# Antibody edits against transmembrane protein 256 homolog

How can an antibody grip a surface where charged loops sit beside greasy side chains? This site on transmembrane protein 256 homolog, from Pentapetalae, mixes lysine and acidic residues with helical leucines and a proline. Covering the hydrocarbon releases water favorably, but burying a charge without a partner is costly.

The target sequence: MDPSMWHRIAAVSGVAALGLGTYGAHVFKPENPTYKEVWQTASLYHLTHTAALLAAPITKHPNIFGGLLTTGILAFSGTCYTVALLEDRKYSTLAPFGGFAFIGAWASLLF

The starting antibody Fv: VH: QVQLVQSGAEVKKPGSSVKVSCKASGGSFDFSFTHWVRQAPGQGLEWIGRIDPLFGISNYNQKFKGRATITADKSTSTAYMELSSLRSEDTAVYYCARLVVDDEEARWYWGQGTLVTVSS VL: QIQLTQSPSSLSASVGDRVTITCSASSSITGLYWYQQKPGKAPKAWIYYGTNLLSGVPSRFSGSGSGTDYTLTISSLQPEDFATYYCQQSDDLLLTFGGGTKVEIK

Co-folded model of the target and the binder:
């Protein structure tokens, strides 16, 4: 896999994370204020794992690490953003699976 | 200035349907839910459902599921609530409501209400 | 679903009295609102997030409480305050309202 692919994915994800973080801080005003916290969690995990994605090319298994991080970002942070926007927790079903994808990504560095 | 204007009063026969409109002006309409609430004469407030006008996703009070249909038209900033199979117990004032949150406060805005009378 | 139990259902009080209305939730909430409604009118927003007075609400009104137990207090009842007061939550998918408290002047 081309090392620059993971950097390009990280760049797109990073720009999206900054845009969504700005939206969450300044524009997002949910009816139930606890959904601000859900948004903040999504933003935190999105940014932190986007930064980790930059390291994928130097890992022993770049496609496993990068793929699992990307899956985690989409499943965890994407689900949390959706739950917050719709203020409906029935959309939260994929979040644990994204969490496990993140765990798998970090664990892959041991092997 | 947020303002919600509803369609006029209606008189309906049992078994028919009614569709009430709620036009919003002022503020940022596209990202706020529109809620529908009714109040029978001398009674309290009863939530019917809501719609997200951006994605068109509706949620309903189980009591009205199957009879109520809530829709929105983003191009006109108008929400609609249709209640079918009307009964005399459905006689009520029907309200639309929206929450507006800014840096200073969170305020619910209500339409003026639409009286729906169901009688034979 | 979060249920709101409002107490009392009605009360009679004299001008100048201190009036207290309670709203109990079946589970912990943060998005509690109070409304004042006069006959023939739409509900009017009064207090948001349990304790914050909306602009234009007289300072004799106050909201208190958190979690499951909330209170609306009128420190010195005025003639224009007789109305029905509702609590409402928006923490759950389904909005729910308290049964209302009718405040009548003797």
């Amino acid at each position: 896999m081309d090392p620059s692919m993971w950097h390009r994915i990280a760049a797109v994800s990073g720009v999206a994370a900054l845009g969504l973080g700005t939206y969450g801080a300044h524009v997002f005003k949910p009816e139930n204020p606890t959904y601000k916290e859900v948004w903040q969690t999504a933003s935190l995990y999105h940014l932190t794992h986007t930064a980790a994605l930059l390291a994928a090319p130097i890992t022993k298994h770049p496609n496993i690490f990068g793929g699992l991080l990307t899956t985690g970002i989409l499943a965890f942070s994407g689900t949390c953003y959706t739950v917050a926007l719709l203020e409906d927790r029935k959309y939260s079903t994929l979040a644990p699976f994204g969490g496990f994808a993140f765990i798998g990504a970090w664990a892959s560095l041991l092997f | 200035q947020v303002q919600l204007v509803q369609s006029g009063a209606e008189v309906k026969k049992p078994g028919s349907s009614v569709k009430v409109s709620c036009k919003a002006s002022g503020g940022s309409f596209d990202f706020s839910f529109t809620h529908w609430v009714r109040q029978a004469p001398g009674q309290g407030l009863e939530w019917i459902g809501r719609i997200d006008p951006l994605f068109g996703i509706s949620n309903y009070n189980q009591k009205f599921k199957g009879r109520a249909t809530i829709t929105a038209d983003k191009s006109t900033s108008t929400a609609y609530m249709e209640l079918s199979s009307l009964r005399s117990e459905d006689t009520a004032v029907y309200y639309c409501a929206r929450l507006v949150v800014d840096d200073e406060e969170a305020r619910w805005y209500w339409g003026q209400g639409t009286l729906v009378t169901v009688s034979s | 679903q979060i249920q709101l139990t409002q107490s009392p259902s009605s009360l009679s009080a004299s001008v100048g009295d201190r009036v207290t209305i309670t709203c109990s939730a079946s589970s912990s909430i943060t998005g509690l609102y109070w409304y004042q409604q006069k006959p023939g009118k739409a509900p009017k927003a009064w207090i948001y997030y349990g304790t914050n007075l909306l602009s234009g609400v007289p300072s004799r009104f106050s909201g208190s409480g958190s979690g499951t137990d909330y209170t609306l207090t009128i420190s010195s009842l005025q003639p224009e305050d007789f109305a029905t007061y509702y609590c409402q939550q928006s923490d759950d998918l389904l909005l729910t309202f308290g049964g209302g408290t009718k405040v009548e002047i003797k």

Antibody residues are marked heavy or light, and numbering is sequential along each chain. All structures and binding effects here are computed rather than measured, so they may be mistaken.

## Heavy Ile57 to Ala

What happens on changing heavy Ile57 to Ala in CDR-H2?

The edit is predicted to be advantageous, and this mutant becomes the running best. Alanine still rests against target Leu86. Heavy Asp52 now meets that leucine too, and heavy Phe31 reaches target Tyr23, while some light-chain packing on target Asn32 and Pro33 is lost. The smaller side chain may let the heavy chain settle closer.

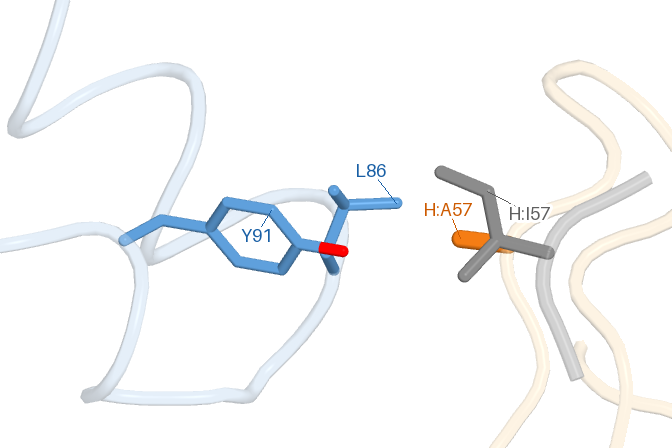
Heavy Ile57 to Ala near target Leu86 and Tyr91, with the old side chain gray, the new one orange and target residues blue. Only one of the repeated predictions is pictured each time, with dashes for its possible hydrogen bonds; the description keeps to bonds found in a majority of the models.

## Light Tyr33 to Phe

What does light Tyr33 to Phe do in CDR-L1?

It is predicted to be tolerated, leaving the running best unchanged. A faint contact with target Glu31 disappears, as does heavy Phe31's contact with target Tyr23. Light Tyr49 may compensate by engaging the target's Glu31 backbone and Pro33.

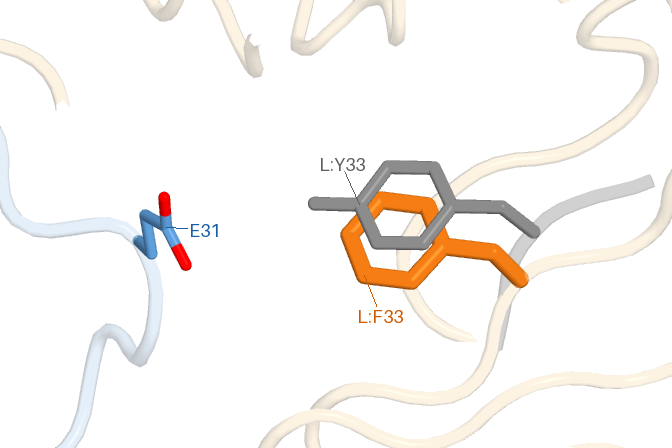
Light Tyr33 to Phe near target Glu31.

## Heavy Arg50 to Tyr

How does heavy Arg50 to Tyr fare in CDR-H2?

This edit is predicted to be severely damaging, so arginine stays. It hydrogen-bonds to the backbone of target Leu86 and Glu87, a bridge that tyrosine's single hydroxyl probably cannot reproduce. The mutant cannot be placed reliably on the target.

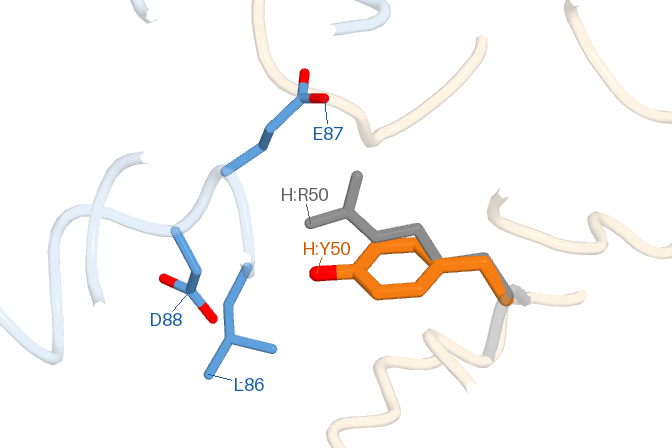
Heavy Arg50 to Tyr, laid onto the earlier pose, near target Leu86, Glu87 and Asp88.

## Heavy Phe33 to Arg

What follows from heavy Phe33 to Arg in CDR-H1?

The edit is predicted to be damaging and is dropped. Phenylalanine lies against target Glu31, Leu86 and Glu87. Arginine forms a salt bridge with Glu87 and bonds to the target's Leu85 and Leu86 backbone, but heavy Arg50 loses its bond to Leu86 and heavy His35 its packing on Glu31. The new polar contacts apparently do not repay the losses.

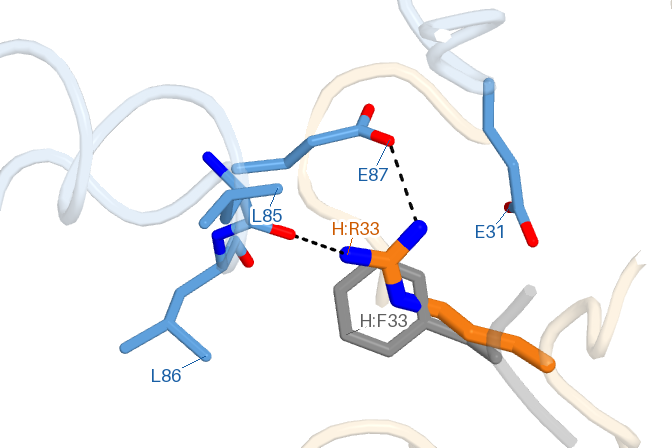
Heavy Phe33 to Arg among target Glu31, Leu85, Leu86 and Glu87.

## Light Gly31 to Leu

What is the effect of light Gly31 to Leu in CDR-L1?

Leucine is predicted to be highly advantageous and joins the running best. Where glycine makes no lasting contact, it packs against target Asn32 and Pro33. Covering this patch seems to outweigh light Leu93's lost contact with target Asp88.

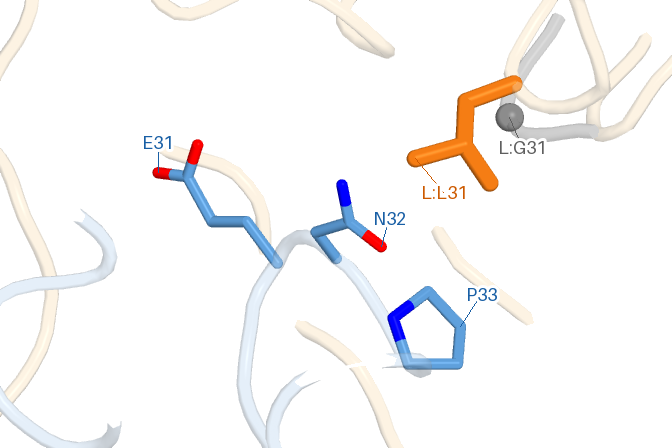
Light Gly31 to Leu beside target Glu31, Asn32 and Pro33.

## Light Leu31 to Tyr

And at the same position, light Leu31 to Tyr?

Tyrosine is predicted to be damaging, so leucine remains. Both touch target Asn32 and Pro33, and the contacts alone do not explain the difference. The rigid ring may simply fit less well.

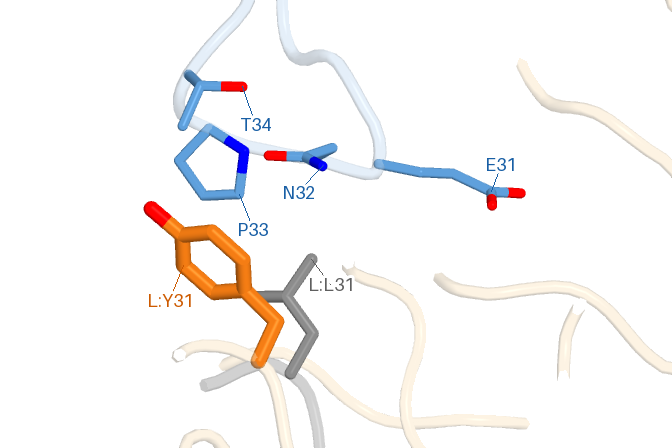
Light Leu31 to Tyr beside target Glu31, Asn32, Pro33 and Thr34.

## Heavy Asp102 to Met

How does the design take heavy Asp102 to Met in CDR-H3?

The edit is predicted to be strongly damaging and is discarded. Aspartate only grazes target Lys29, and the mutant's binding geometry is uncertain. So faint a contact does not explain so large an effect.

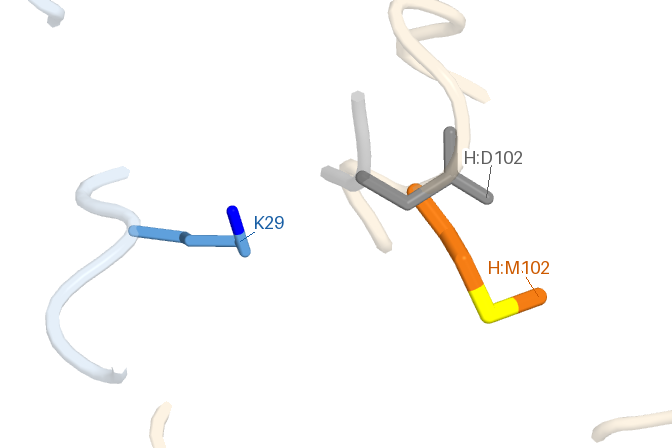
Heavy Asp102 to Met, laid onto the earlier pose, near target Lys29.

## Heavy His35 to Glu

What comes of heavy His35 to Glu in CDR-H1?

Glutamate is predicted to be severely damaging, and histidine is kept. Histidine packs against target Glu31 and hydrogen-bonds to it. The mutant has no dependable modelled pose, but repulsion between neighboring carboxylates is a plausible cause.

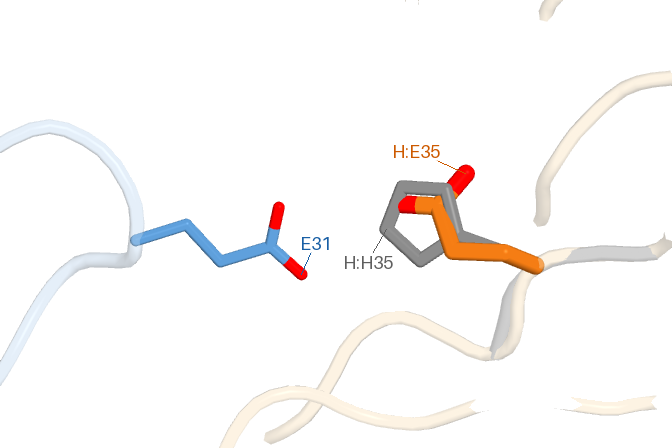
Heavy His35 to Glu, laid onto the earlier pose, near target Glu31.

## Heavy Trp108 to Tyr

What about exchanging aromatics in CDR-H3, heavy Trp108 to Tyr?

The exchange is predicted to be highly damaging, so tryptophan stays. In the running best it only brushes target Glu31. Tyrosine gains a hydrogen bond there, but heavy Arg50 loses its bonds to the target's Leu86 and Glu87 backbone. The larger ring may help hold the wider interface in register.

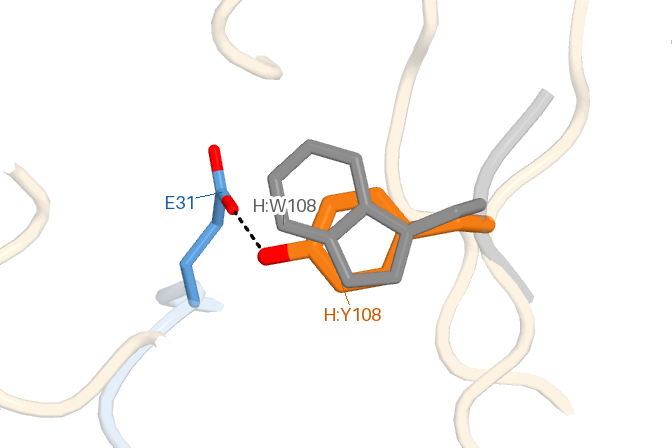
Heavy Trp108 to Tyr near target Glu31.

## Heavy Val101 to Arg

Does heavy Val101 to Arg, in CDR-H3, make a difference?

Arginine is predicted to be tolerated, without displacing the running best. Valine's packing against target Lys29 gives way to a hydrogen bond with the backbone of target Pro30, apparently an even trade.

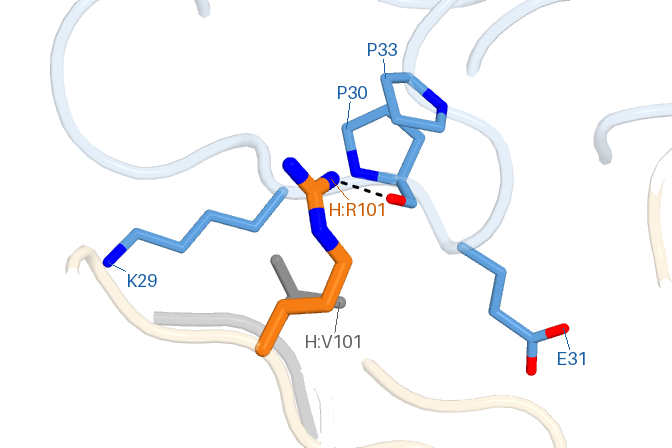
Heavy Val101 to Arg near target Lys29, Pro30, Glu31 and Pro33.

## Heavy Asp52 to Phe

Where does heavy Asp52 to Phe, in CDR-H2, lead?

This edit is predicted to be advantageous and is carried into the running best. Aspartate contacts target Leu86 alone, whereas phenylalanine covers Leu85 as well. A nonpolar ring likely suits these leucines better than a carboxylate, which prefers water.

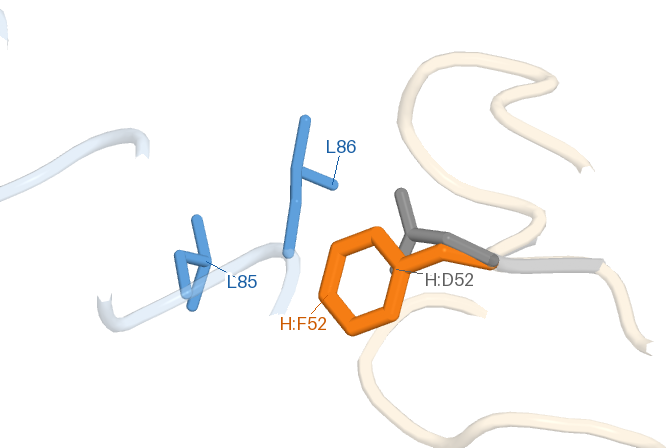
Heavy Asp52 to Phe beside target Leu85 and Leu86.

## Light Tyr49 to Ile

How does light Tyr49 to Ile, in CDR-L2, compare?

Isoleucine is predicted to be tolerated but is not adopted. Tyrosine only skims target Pro33 in the running best, so losing that contact probably costs little.

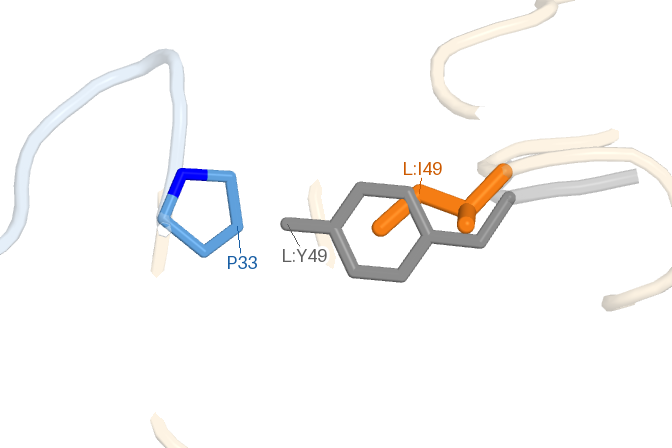
Light Tyr49 to Ile near target Pro33.

## Heavy Phe55 to Thr

What results from heavy Phe55 to Thr in CDR-H2?

The edit is predicted to be tolerated, and the running best stands. Phenylalanine lies against target Leu85 and Leu86, while threonine scarcely reaches Leu86. Heavy Phe52 may already cover the leucines well enough.

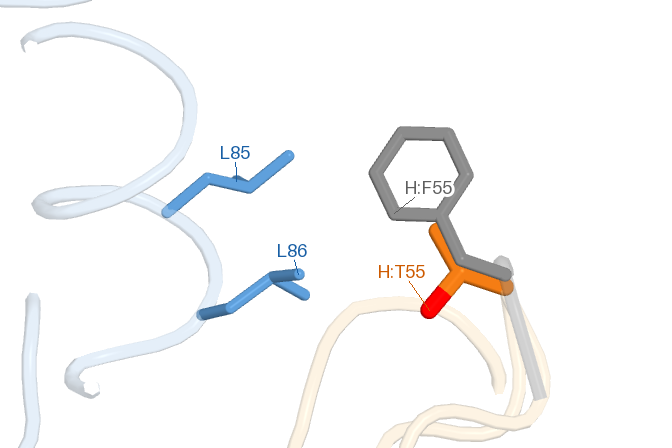
Heavy Phe55 to Thr beside target Leu85 and Leu86.

## Heavy Asp102 to Thr

Back in CDR-H3, what does heavy Asp102 to Thr do?

Threonine is predicted to be tolerated, though aspartate is retained. Each only grazes target Lys29. Losing the charge therefore cannot alone explain the methionine result, and the loop may instead favor a short, polar side chain.

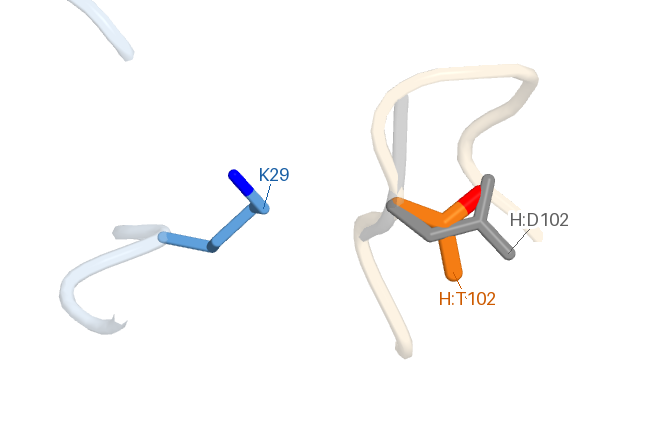
Heavy Asp102 to Thr near target Lys29.

## Light Tyr33 to Phe, with light Leu31 and heavy Phe52

How does light Tyr33 to Phe behave in this background?

Again it is predicted to be tolerated and is not carried forward. The marginal contact with target Glu31 vanishes, suggesting that the hydroxyl contributes little in either setting.

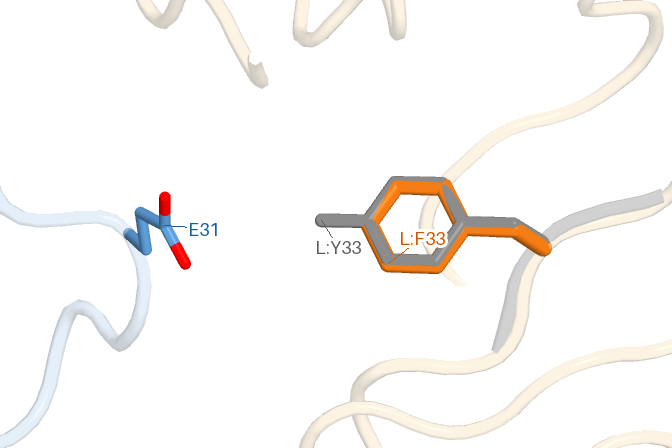
Light Tyr33 to Phe beside target Glu31.

## Heavy Asp103 to Ser

What happens with heavy Asp103 to Ser in CDR-H3?

Serine is predicted to be tolerated, and the running best is unchanged. Aspartate's salt bridge with target Lys29 goes, with no steady contact replacing it. Water may satisfy those charges about as well as they satisfy each other.

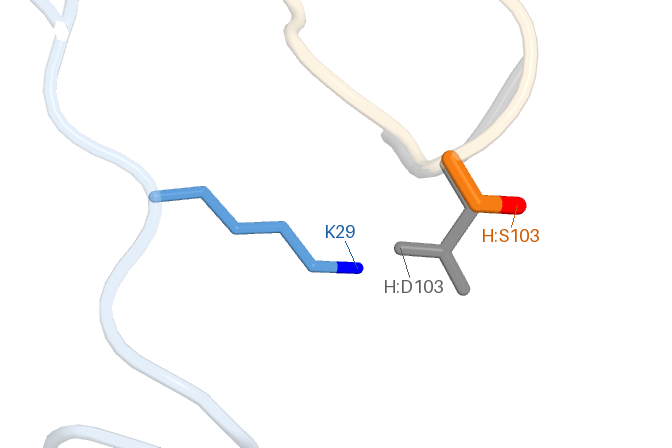
Heavy Asp103 to Ser near target Lys29.

## Heavy Ala57, heavy Phe52 and light Leu31 together

The best design overall combines heavy Ile57 to Ala, light Gly31 to Leu and heavy Asp52 to Phe. Together they are predicted to be highly advantageous over the start, with a confidently modelled interface.

Its sequence: VH: QVQLVQSGAEVKKPGSSVKVSCKASGGSFDFSFTHWVRQAPGQGLEWIGRIFPLFGASNYNQKFKGRATITADKSTSTAYMELSSLRSEDTAVYYCARLVVDDEEARWYWGQGTLVTVSS VL: QIQLTQSPSSLSASVGDRVTITCSASSSITLLYWYQQKPGKAPKAWIYYGTNLLSGVPSRFSGSGSGTDYTLTISSLQPEDFATYYCQQSDDLLLTFGGGTKVEIK

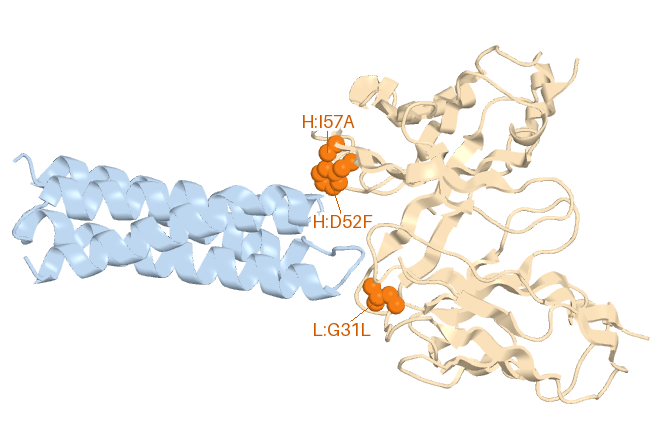
The final complex, with the target pale blue, the antibody pale orange and side chains that differ from the start as orange spheres.

What does this target want from a binder?

The predictions favor nonpolar cover on two patches: light Leu31 on target Asn32 and Pro33, and heavy Phe52 on target Leu85 and Leu86, with a small heavy Ala57 alongside. They also favor keeping heavy His35 as the hydrogen-bond partner of target Glu31, heavy Arg50 as donor to the target's Leu86 and Glu87 backbone, and the aromatic bulk of heavy Phe33 and Trp108. Heavy Leu99 meets target Glu31 and heavy Asn59 bonds to target Asp88, but neither is varied here.

Heavy positions 55, 101 and 103 and light positions 33 and 49 each accept the replacement tried, while heavy 102 appears to prefer something short and polar. The predictions argue against an acid facing target Glu31, tyrosine in place of light Leu31, and new polar contacts that come at the expense of heavy Arg50's hold on the target backbone.